A proline at the start of a helix marks this site on a winged helix-turn-helix transcriptional regulator from Alphaproteobacteria. Small alanines and longer polar side chains follow it along the helix, and a 69-residue minibinder lies against them. Every structure here is modelled, and each effect on binding comes from computation rather than experiment.

Target: MAAATRRMSGTATGTEATGTVPASPTPLPFRIINWIGIIDQLVGTQANRLLRPLDMPLPQFIMLNHFSHRLTEGKTVMSIARAMQQPQPGITKTVQKMLAKRWLREQANPEDGRSKVLFLTPAGLARHNEAVAIFARELAPAFGGWSPAELEQLFAQLDRLKIWLDDNR

Starting binder: MYLSDNERKAARFLQRLIDAMRADPGAVPEIEKAALGQNLRHAVLVDGRDAVLAEFGLTPDELDRYMAH

The two are predicted to dock like this:
């Protein structure tokens, strides 16, 4: 079966094969996964541009977002690294920068004097909420014309895929 | 104790929301009302009610109203 010669490498100019049999389209699941990767790159570019005035690199926004789920919960670097599936040295570096900005604060762990427990500060929460407000304003048009039901369906389908990927690492 | 530059920026964001609520709460987007309420509740838990009242120049009634969002 002849395959489509349409390239997915990011070449902006469409070049179609000439003189070949018509190719079957790329299977839809593969096209969906490819689009997820491209959408991630596009959203990340927008997010970094929008966060620059806040002096908030994307890793720091992601960290603040992690803390915002449970505002009063203390977290160790180990627990953060496990939850975010990232190596501890990278998490420590991000945390140190956020401690310097006073977006996080730390306490000695009285049960384990070798570890520190990290908490979100009011300043960190305010900076996170400022970022979220910017995203809500500046990225809302991307979903313009979508109904609440359409958004819920998209989220449910992405969540289903995310769960399978989490379970099949 | 003096605030760092980063803390002043965070406080300015919250002060802008407070000023907007004072001027016309109906013009403030719901996401920003919710952000203000959450931030004030969290700040009260962390820093204490009196410190939050003083920092933002809020009356007790204003603080209670804004925290309800």
């Amino acid at each position: 079966m002849a395959a489509a010669t349409r390239r997915m490498s990011g070449t902006a100019t469409g070049t179609e094969a000439t003189g070949t049999v018509p190719a079957s389209p790329t299977p839809l699941p593969f096209r969906i996964i490819n689009w997820i990767g491209i959408i991630d790159q596009l959203v990340g570019t927008q997010a970094n541009r929008l966060l620059r005035p806040l002096d908030m690199p994307l890793p720091q926004f992601i960290m603040l977002n992690h803390f915002s789920h449970r505002l009063t919960e203390g977290k160790t670097v180990m627990s953060i690294a496990r939850a975010m599936q990232q190596p501890q040295p990278g998490i420590t570096k991000t945390v140190q920068k956020m401690l310097a900005k006073r977006w996080l604060r730390e306490q000695a762990n009285p049960e384990d004097g070798r570890s520190k427990v990290l908490f979100l500060t009011p300043a960190g929460l305010a900076r996170h909420n400022e970022a979220v407000a910017i995203f809500a304003r500046e990225l809302a048009p991307a979903f313009g014309g979508w109904s609440p039901a359409e958004l819920e369906q998209l989220f449910a389908q992405l969540d289903r895929l995310k769960i399978w990927l989490d379970d099949n690492r | 104790m003096y605030l760092s530059d980063n803390e002043r920026k965070a406080a300015r964001f919250l002060q802008r929301l407070i000023d907007a609520m004072r001027a016309d709460p109906g013009a403030v987007p719901e996401i920003e009302k919710a952000a203000l309420g959450q931030n004030l509740r969290h700040a009260v838990l962390v820093d204490g009610r009196d410190a939050v009242l003083a920092e933002f120049g809020l009356t007790p009634d204003e603080l209670d109203r804004y925290m309800a969002h």

The binder's first helix runs past the target's Lys101 and Arg102 to Glu130, while its second covers the target's Leu71, Pro122, Leu125 and Asn129. Each mutant carries substitutions in the binder and is compared with the parent, the best design so far.

## Mutant 1: position 47

Asp47Tyr lowers predicted affinity. At the end of helix 2, the aspartate only grazes the target's Pro122, whereas tyrosine rests against it. The binder's Ala35 gains a backbone hydrogen bond to target Asn129, but Asn39 loses its bond to the target's Ala126 backbone and His42 leaves target Thr121. These losses may outweigh the gains, and the parent stays.

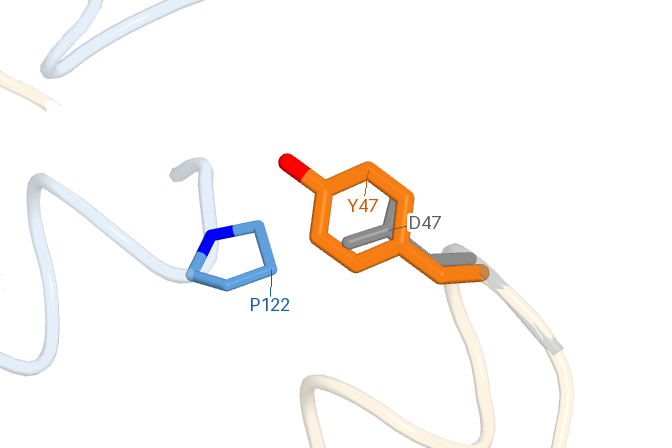
Asp47Tyr beside the target's Pro122, with the old side chain gray, the new one orange and target residues blue. Dashes in these pictures mark polar contacts in a single prediction; the text counts only contacts that most of the models share.

## Mutant 2: position 39

With Asn39Leu, predicted affinity is far lower. The helix 2 asparagine lies against the target's Leu125 and Ala126 and hydrogen-bonds to the latter's backbone. The mutant cannot be placed reliably and is dropped. Leucine is bulkier and cannot form such a bond, so it probably suits this spot poorly.

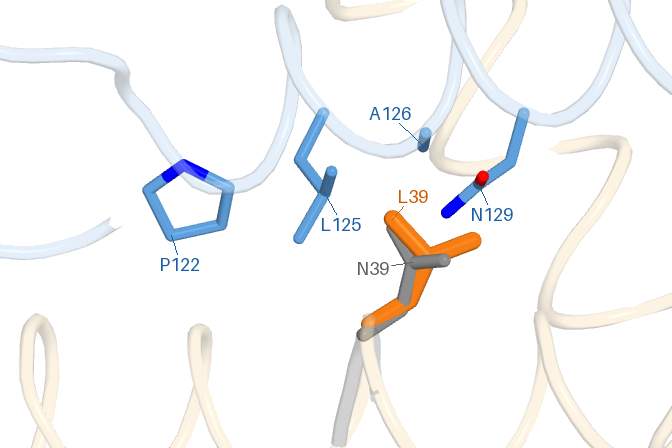
Asn39Leu laid onto the parent's pose, near target Pro122, Leu125, Ala126 and Asn129.

## Mutant 3: positions 39 and 47

Asn39Ser/Asp47Tyr raises predicted affinity and becomes the parent. Serine gives up the asparagine's contacts and hydrogen-bonds to the target's Asn129. Tyr47 again meets target Pro122, and the Ala35 backbone bond returns. The binder's Ile31 now reaches target Ala136, and His42 reaches target Leu120. Only Ser39 separates this design from mutant 1, so it makes the difference when Tyr47 is present, perhaps because a small polar side chain lets the helix settle better.

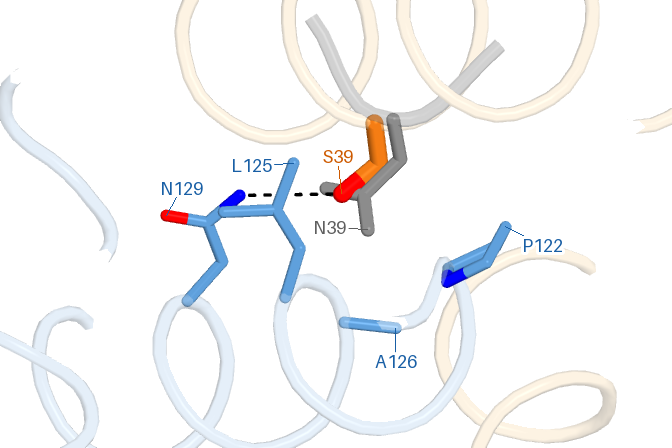
Asn39Ser with target Pro122, Leu125, Ala126 and Asn129.

## Mutant 4: positions 14 and 38

Leu14Phe/Gln38Asn gives much lower predicted affinity and no dependable pose, so it is discarded. In the parent, Leu14 of helix 1 touches the target's Ala126, while Gln38 of helix 2 lies along target Leu71 and Leu125 and hydrogen-bonds to Asn129. Phenylalanine may crowd the interface, or asparagine may fall short of its partner.

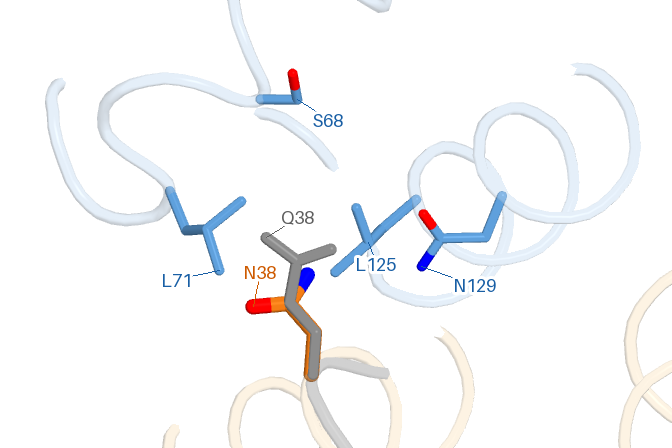
Gln38Asn laid onto the parent's pose, with target Ser68, Leu71, Leu125 and Asn129.

## Mutant 5: position 13

Predicted affinity falls sharply with Phe13Glu, and the parent stands. The helix 1 ring covers the target's Asn129 and Glu130, and with glutamate the binder's placement becomes uncertain. Losing a broad ring and bringing negative charge near target Glu130 are both plausible causes.

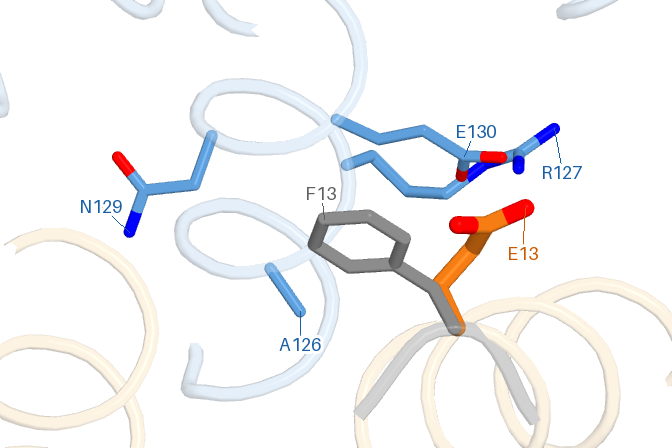
Phe13Glu laid onto the parent's pose, beside target Ala126, Arg127, Asn129 and Glu130.

## Mutant 6: positions 32 and 38

For Glu32Ser/Gln38Asp, predicted affinity is far lower, with no trustworthy pose. The parent, which is kept, sets Glu32 of helix 2 against the target's Ala133. Serine may not reach that far, and aspartate may be too short to span the target's leucines and Asn129 as Gln38 does. Either substitution could be responsible.

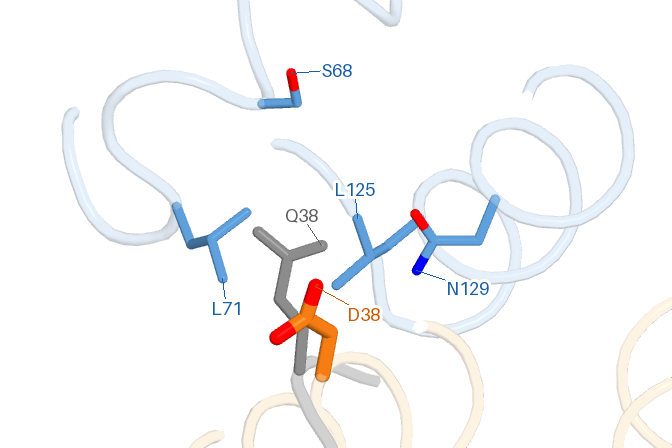
Gln38Asp near target Ser68, Leu71, Leu125 and Asn129.

## Mutant 7: positions 13 and 31

Phe13Tyr/Ile31Val leaves predicted affinity about level and is not adopted. Tyrosine keeps the ring contacts with the target's Asn129 and Glu130, while the shorter valine loses isoleucine's hold on target Val132 and Ala136. The binder's Lys9 leaves target Arg127, and His42 trades its packing against target Leu120 and Thr121 for a bond to the Leu120 backbone. The contacts at position 31 seem dispensable here.

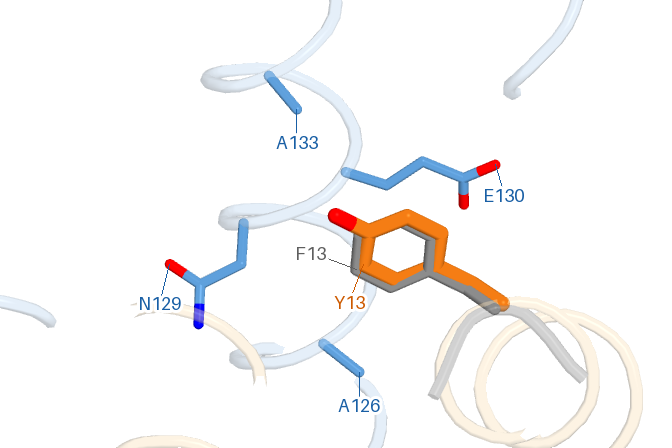
Phe13Tyr with target Ala126, Asn129, Glu130 and Ala133.

## Mutant 8: positions 9 and 43

Lys9Arg/Ala43Gly lowers predicted affinity greatly, so the parent remains. On helix 1, arginine touches the target's Arg127 as lysine does, but puts its positive charge close to that residue's own. On helix 2, glycine lacks the methyl group that meets target Pro122 and hardly contacts it. Repulsion, lost packing and a more flexible helix could all contribute.

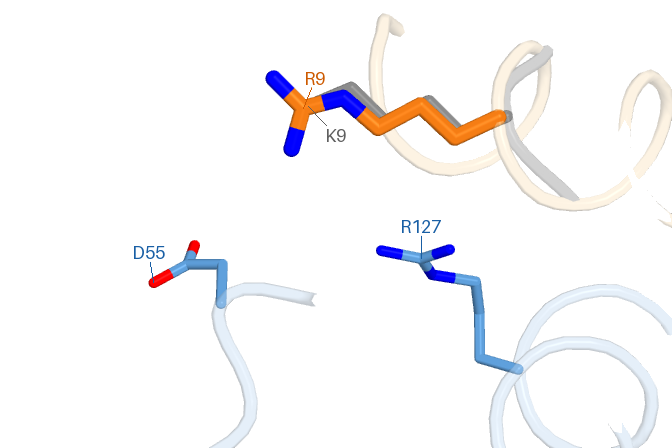
Lys9Arg with target Asp55 and Arg127.

## Mutant 9: positions 38 and 47

Much lower predicted affinity follows Gln38Glu/Tyr47Arg, which is rejected. Glutamate adds charge where glutamine meets the target's Leu71, Leu125 and Asn129, and arginine replaces the ring against target Pro122. No reliable pose emerges, so contacts cannot tell the two effects apart.

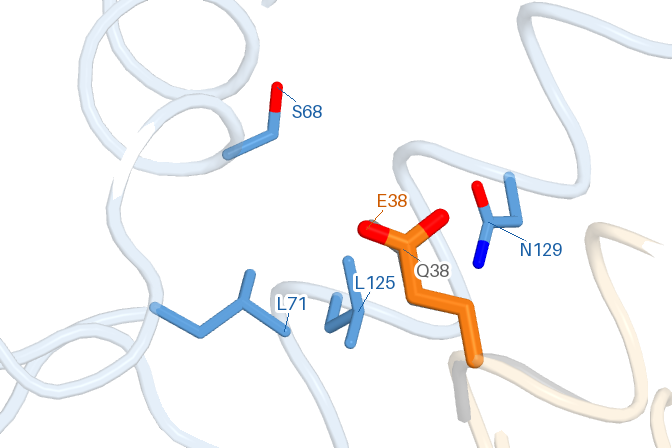
Gln38Glu laid onto the parent's pose, among target Ser68, Leu71, Leu125 and Asn129.

## Mutant 10: positions 32 and 53

Glu32Asp/Leu53Ala also has far lower predicted affinity and is set aside. Where glutamate rests on the target's Ala133, aspartate only brushes Ala133 and Arg137. Position 53, in helix 3, makes no lasting target contact with either side chain. So small an interface change hardly explains the drop; removing the leucine may weaken the binder's fold.

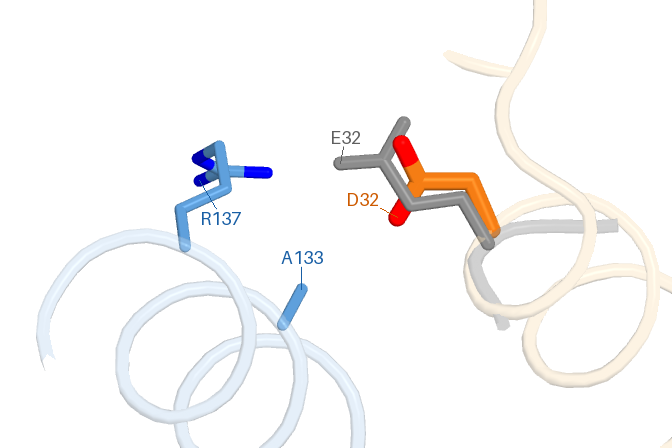
Glu32Asp near target Ala133 and Arg137.

## Mutant 11: position 4

With Ser4Pro, predicted affinity is lower and the parent is retained. Both residues touch the target's Arg102 from the loop before helix 1, so contacts offer no explanation. Proline may restrict the backbone or remove a polar cap from the start of the helix.

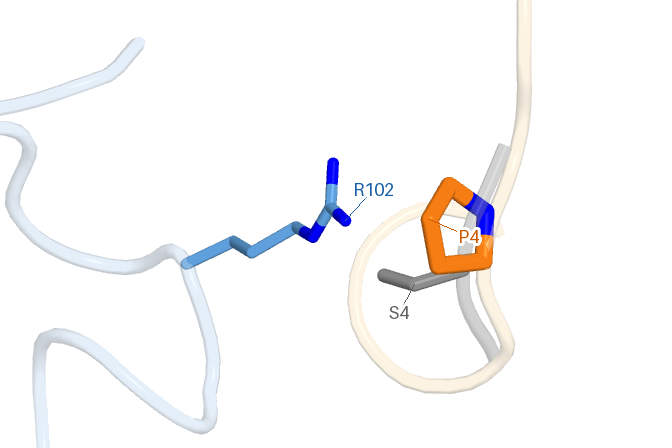
Ser4Pro beside target Arg102.

## Mutant 12: position 1

With Met1Ile, predicted affinity is higher, and this mutant becomes the parent. Neither residue at the binder's N terminus stays in touch with the target, but the neighbouring Tyr2 now meets the target's Ala123. The benefit is probably indirect, through the way the terminal loop sits.

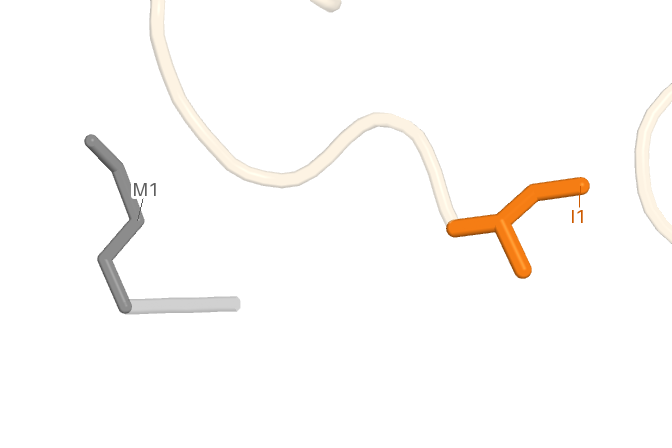
Met1Ile, with the old binder laid onto the new pose and no target residue close enough to draw.

## Mutant 13: position 4

Ser4Asp leaves predicted affinity essentially unchanged and is not kept. Serine only skims the target's Arg102 in this parent, whereas aspartate lies against it and forms a salt bridge. However, the binder's His42 loses target Leu120 and Ala43 loses target Pro122, which may cancel the gain.

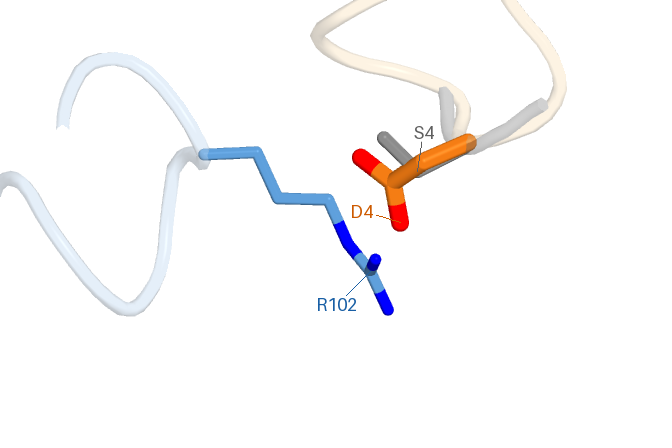
Ser4Asp beside target Arg102.

## Mutant 14: positions 35 and 47

Predicted affinity is lower for Ala35Ser/Tyr47Leu, so the parent holds. On helix 2, serine preserves alanine's packing and backbone bond with the target's Asn129, and leucine still touches target Pro122. The binder's Glu32 gains contact with target Ala133, while Tyr2 loses target Ala123. That loss might matter, but the contacts single out neither substitution.

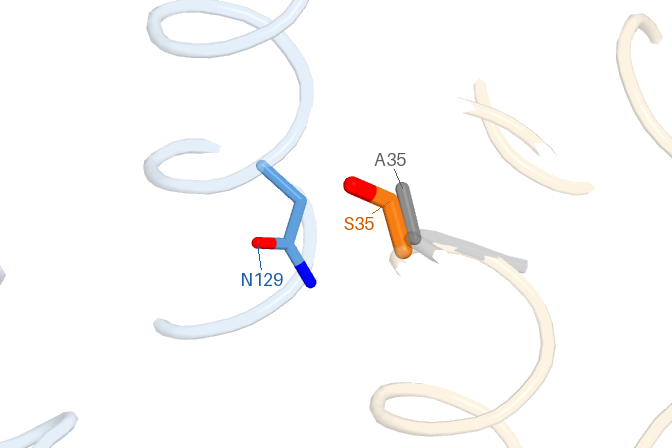
Ala35Ser beside target Asn129.

## Mutant 15: position 10

Ala10Gly makes little difference to predicted affinity, and the parent is unchanged. The helix 1 alanine nestles against the target's Ala123 and Arg127, whereas glycine makes only glancing contact with them and Ala126. A new hydrogen bond from the binder's Asn6 to the target's Lys101 backbone may compensate.

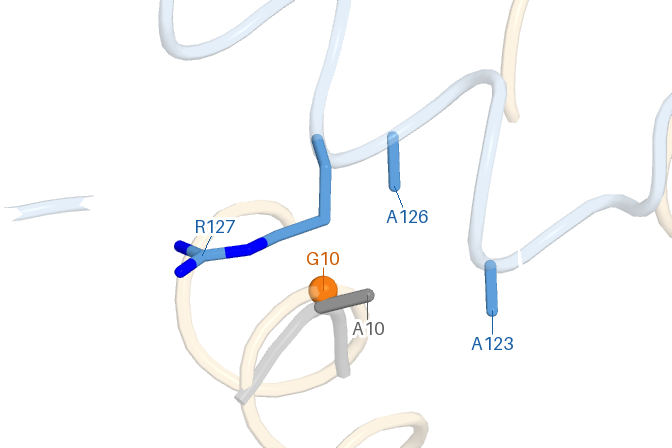
Ala10Gly facing target Ala123, Ala126 and Arg127.

## Mutant 16: position 38

With Gln38Glu alone, predicted affinity is about the same, and Gln38 stays. Glutamate matches glutamine in length, keeping the contacts with target Leu71 and Leu125 and the hydrogen bond to Asn129. Reach therefore seems to matter more than charge. This points to Tyr47Arg, or the combination, as the problem in mutant 9, although that parent lacked Ile1.

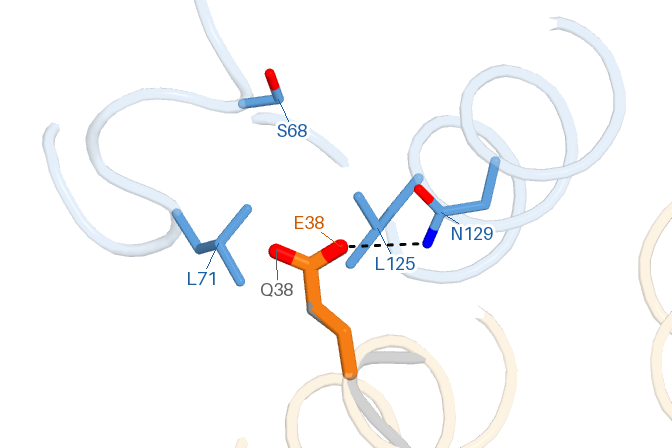
Gln38Glu with target Ser68, Leu71, Leu125 and Asn129.

## Mutant 17: position 46

Val46Asp sends predicted affinity far lower and is dropped. Like the helix 2 valine, aspartate touches the target's Pro122, and it adds a salt bridge to target Arg105. The binder's His42 exchanges its packing against target Leu120 and Thr121 for a bond to the Leu120 backbone. That shift comes with no net penalty in mutant 7, so the likelier cost is placing a charge against the nonpolar proline.

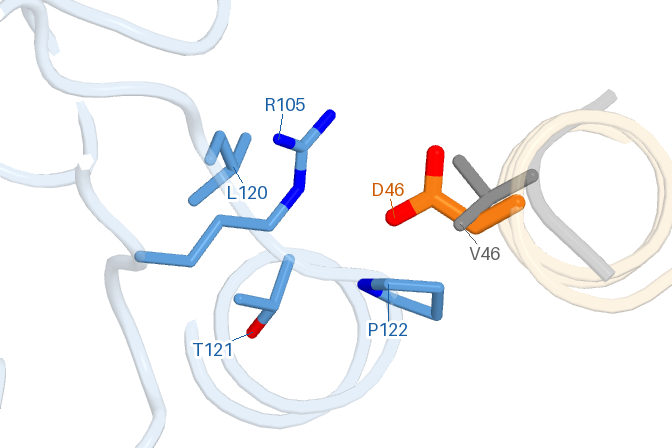
Val46Asp with target Arg105, Leu120, Thr121 and Pro122.

## Mutant 18: positions 9 and 13

Under Lys9Gln/Phe13Tyr, predicted affinity holds steady, and the parent is kept. Lysine scarcely reaches the target's Arg127 in this parent, while neutral glutamine hydrogen-bonds to it. Tyrosine again covers target Asn129 and Glu130. The binder's Glu32 gains target Ala133 as Ile31 loses target Val132, and the changes appear to balance.

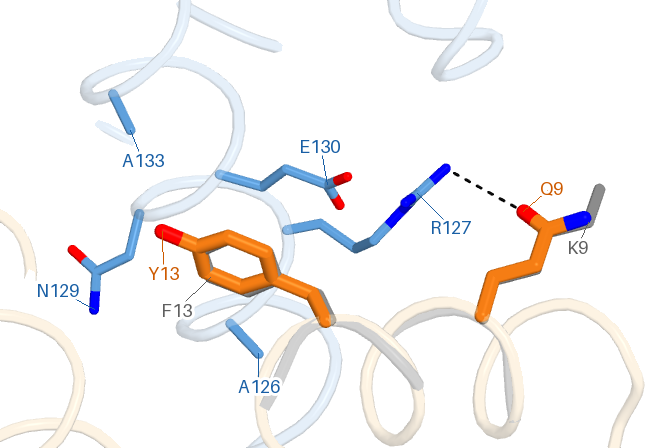
Lys9Gln/Phe13Tyr with target Ala126, Arg127, Asn129, Glu130 and Ala133.

## What the target favors

The best design is mutant 12, carrying Met1Ile/Asn39Ser/Asp47Tyr. Its interface is confidently modelled, and its predicted affinity is far higher than the starting binder's.

Final binder: IYLSDNERKAARFLQRLIDAMRADPGAVPEIEKAALGQSLRHAVLVYGRDAVLAEFGLTPDELDRYMAH

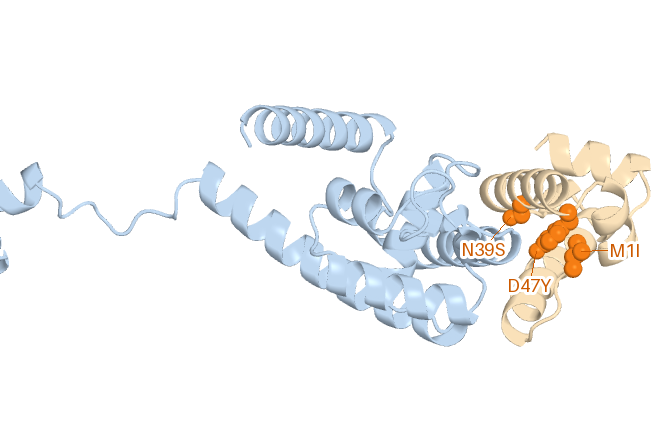
The final complex, with the target pale blue, the binder pale orange and side chains that differ from the start as orange spheres.

The predictions favor a helix 2 that engages both Asn129 and Pro122 of the target. Asn129 takes hydrogen bonds from the binder's Ala35 backbone, a small polar Ser39, and a glutamine or glutamate at 38 long enough to lie along target Leu71 and Leu125 too. The binder's His42, Ala43, Val46 and Tyr47 surround the proline with uncharged surface, though the tyrosine appears in an improved design only together with Ser39.

On helix 1, the predictions favor an aromatic ring at 13 over target Asn129 and Glu130, with Leu14 against target Ala126 and Arg16 paired with target Glu130. Position 10 accepts alanine or glycine, and Ile1 seems to help Tyr2 reach target Ala123.

The models argue against leucine at 39, acidic residues at 13 or 46, and proline at 4. Shorter side chains at 32, 38, 43 or 53, phenylalanine at 14, and arginine at 9 or 47 are also suspect, but appear only in double mutants. An added salt bridge is not enough by itself, since neither the one to target Arg102 nor the one to target Arg105 raises predicted affinity.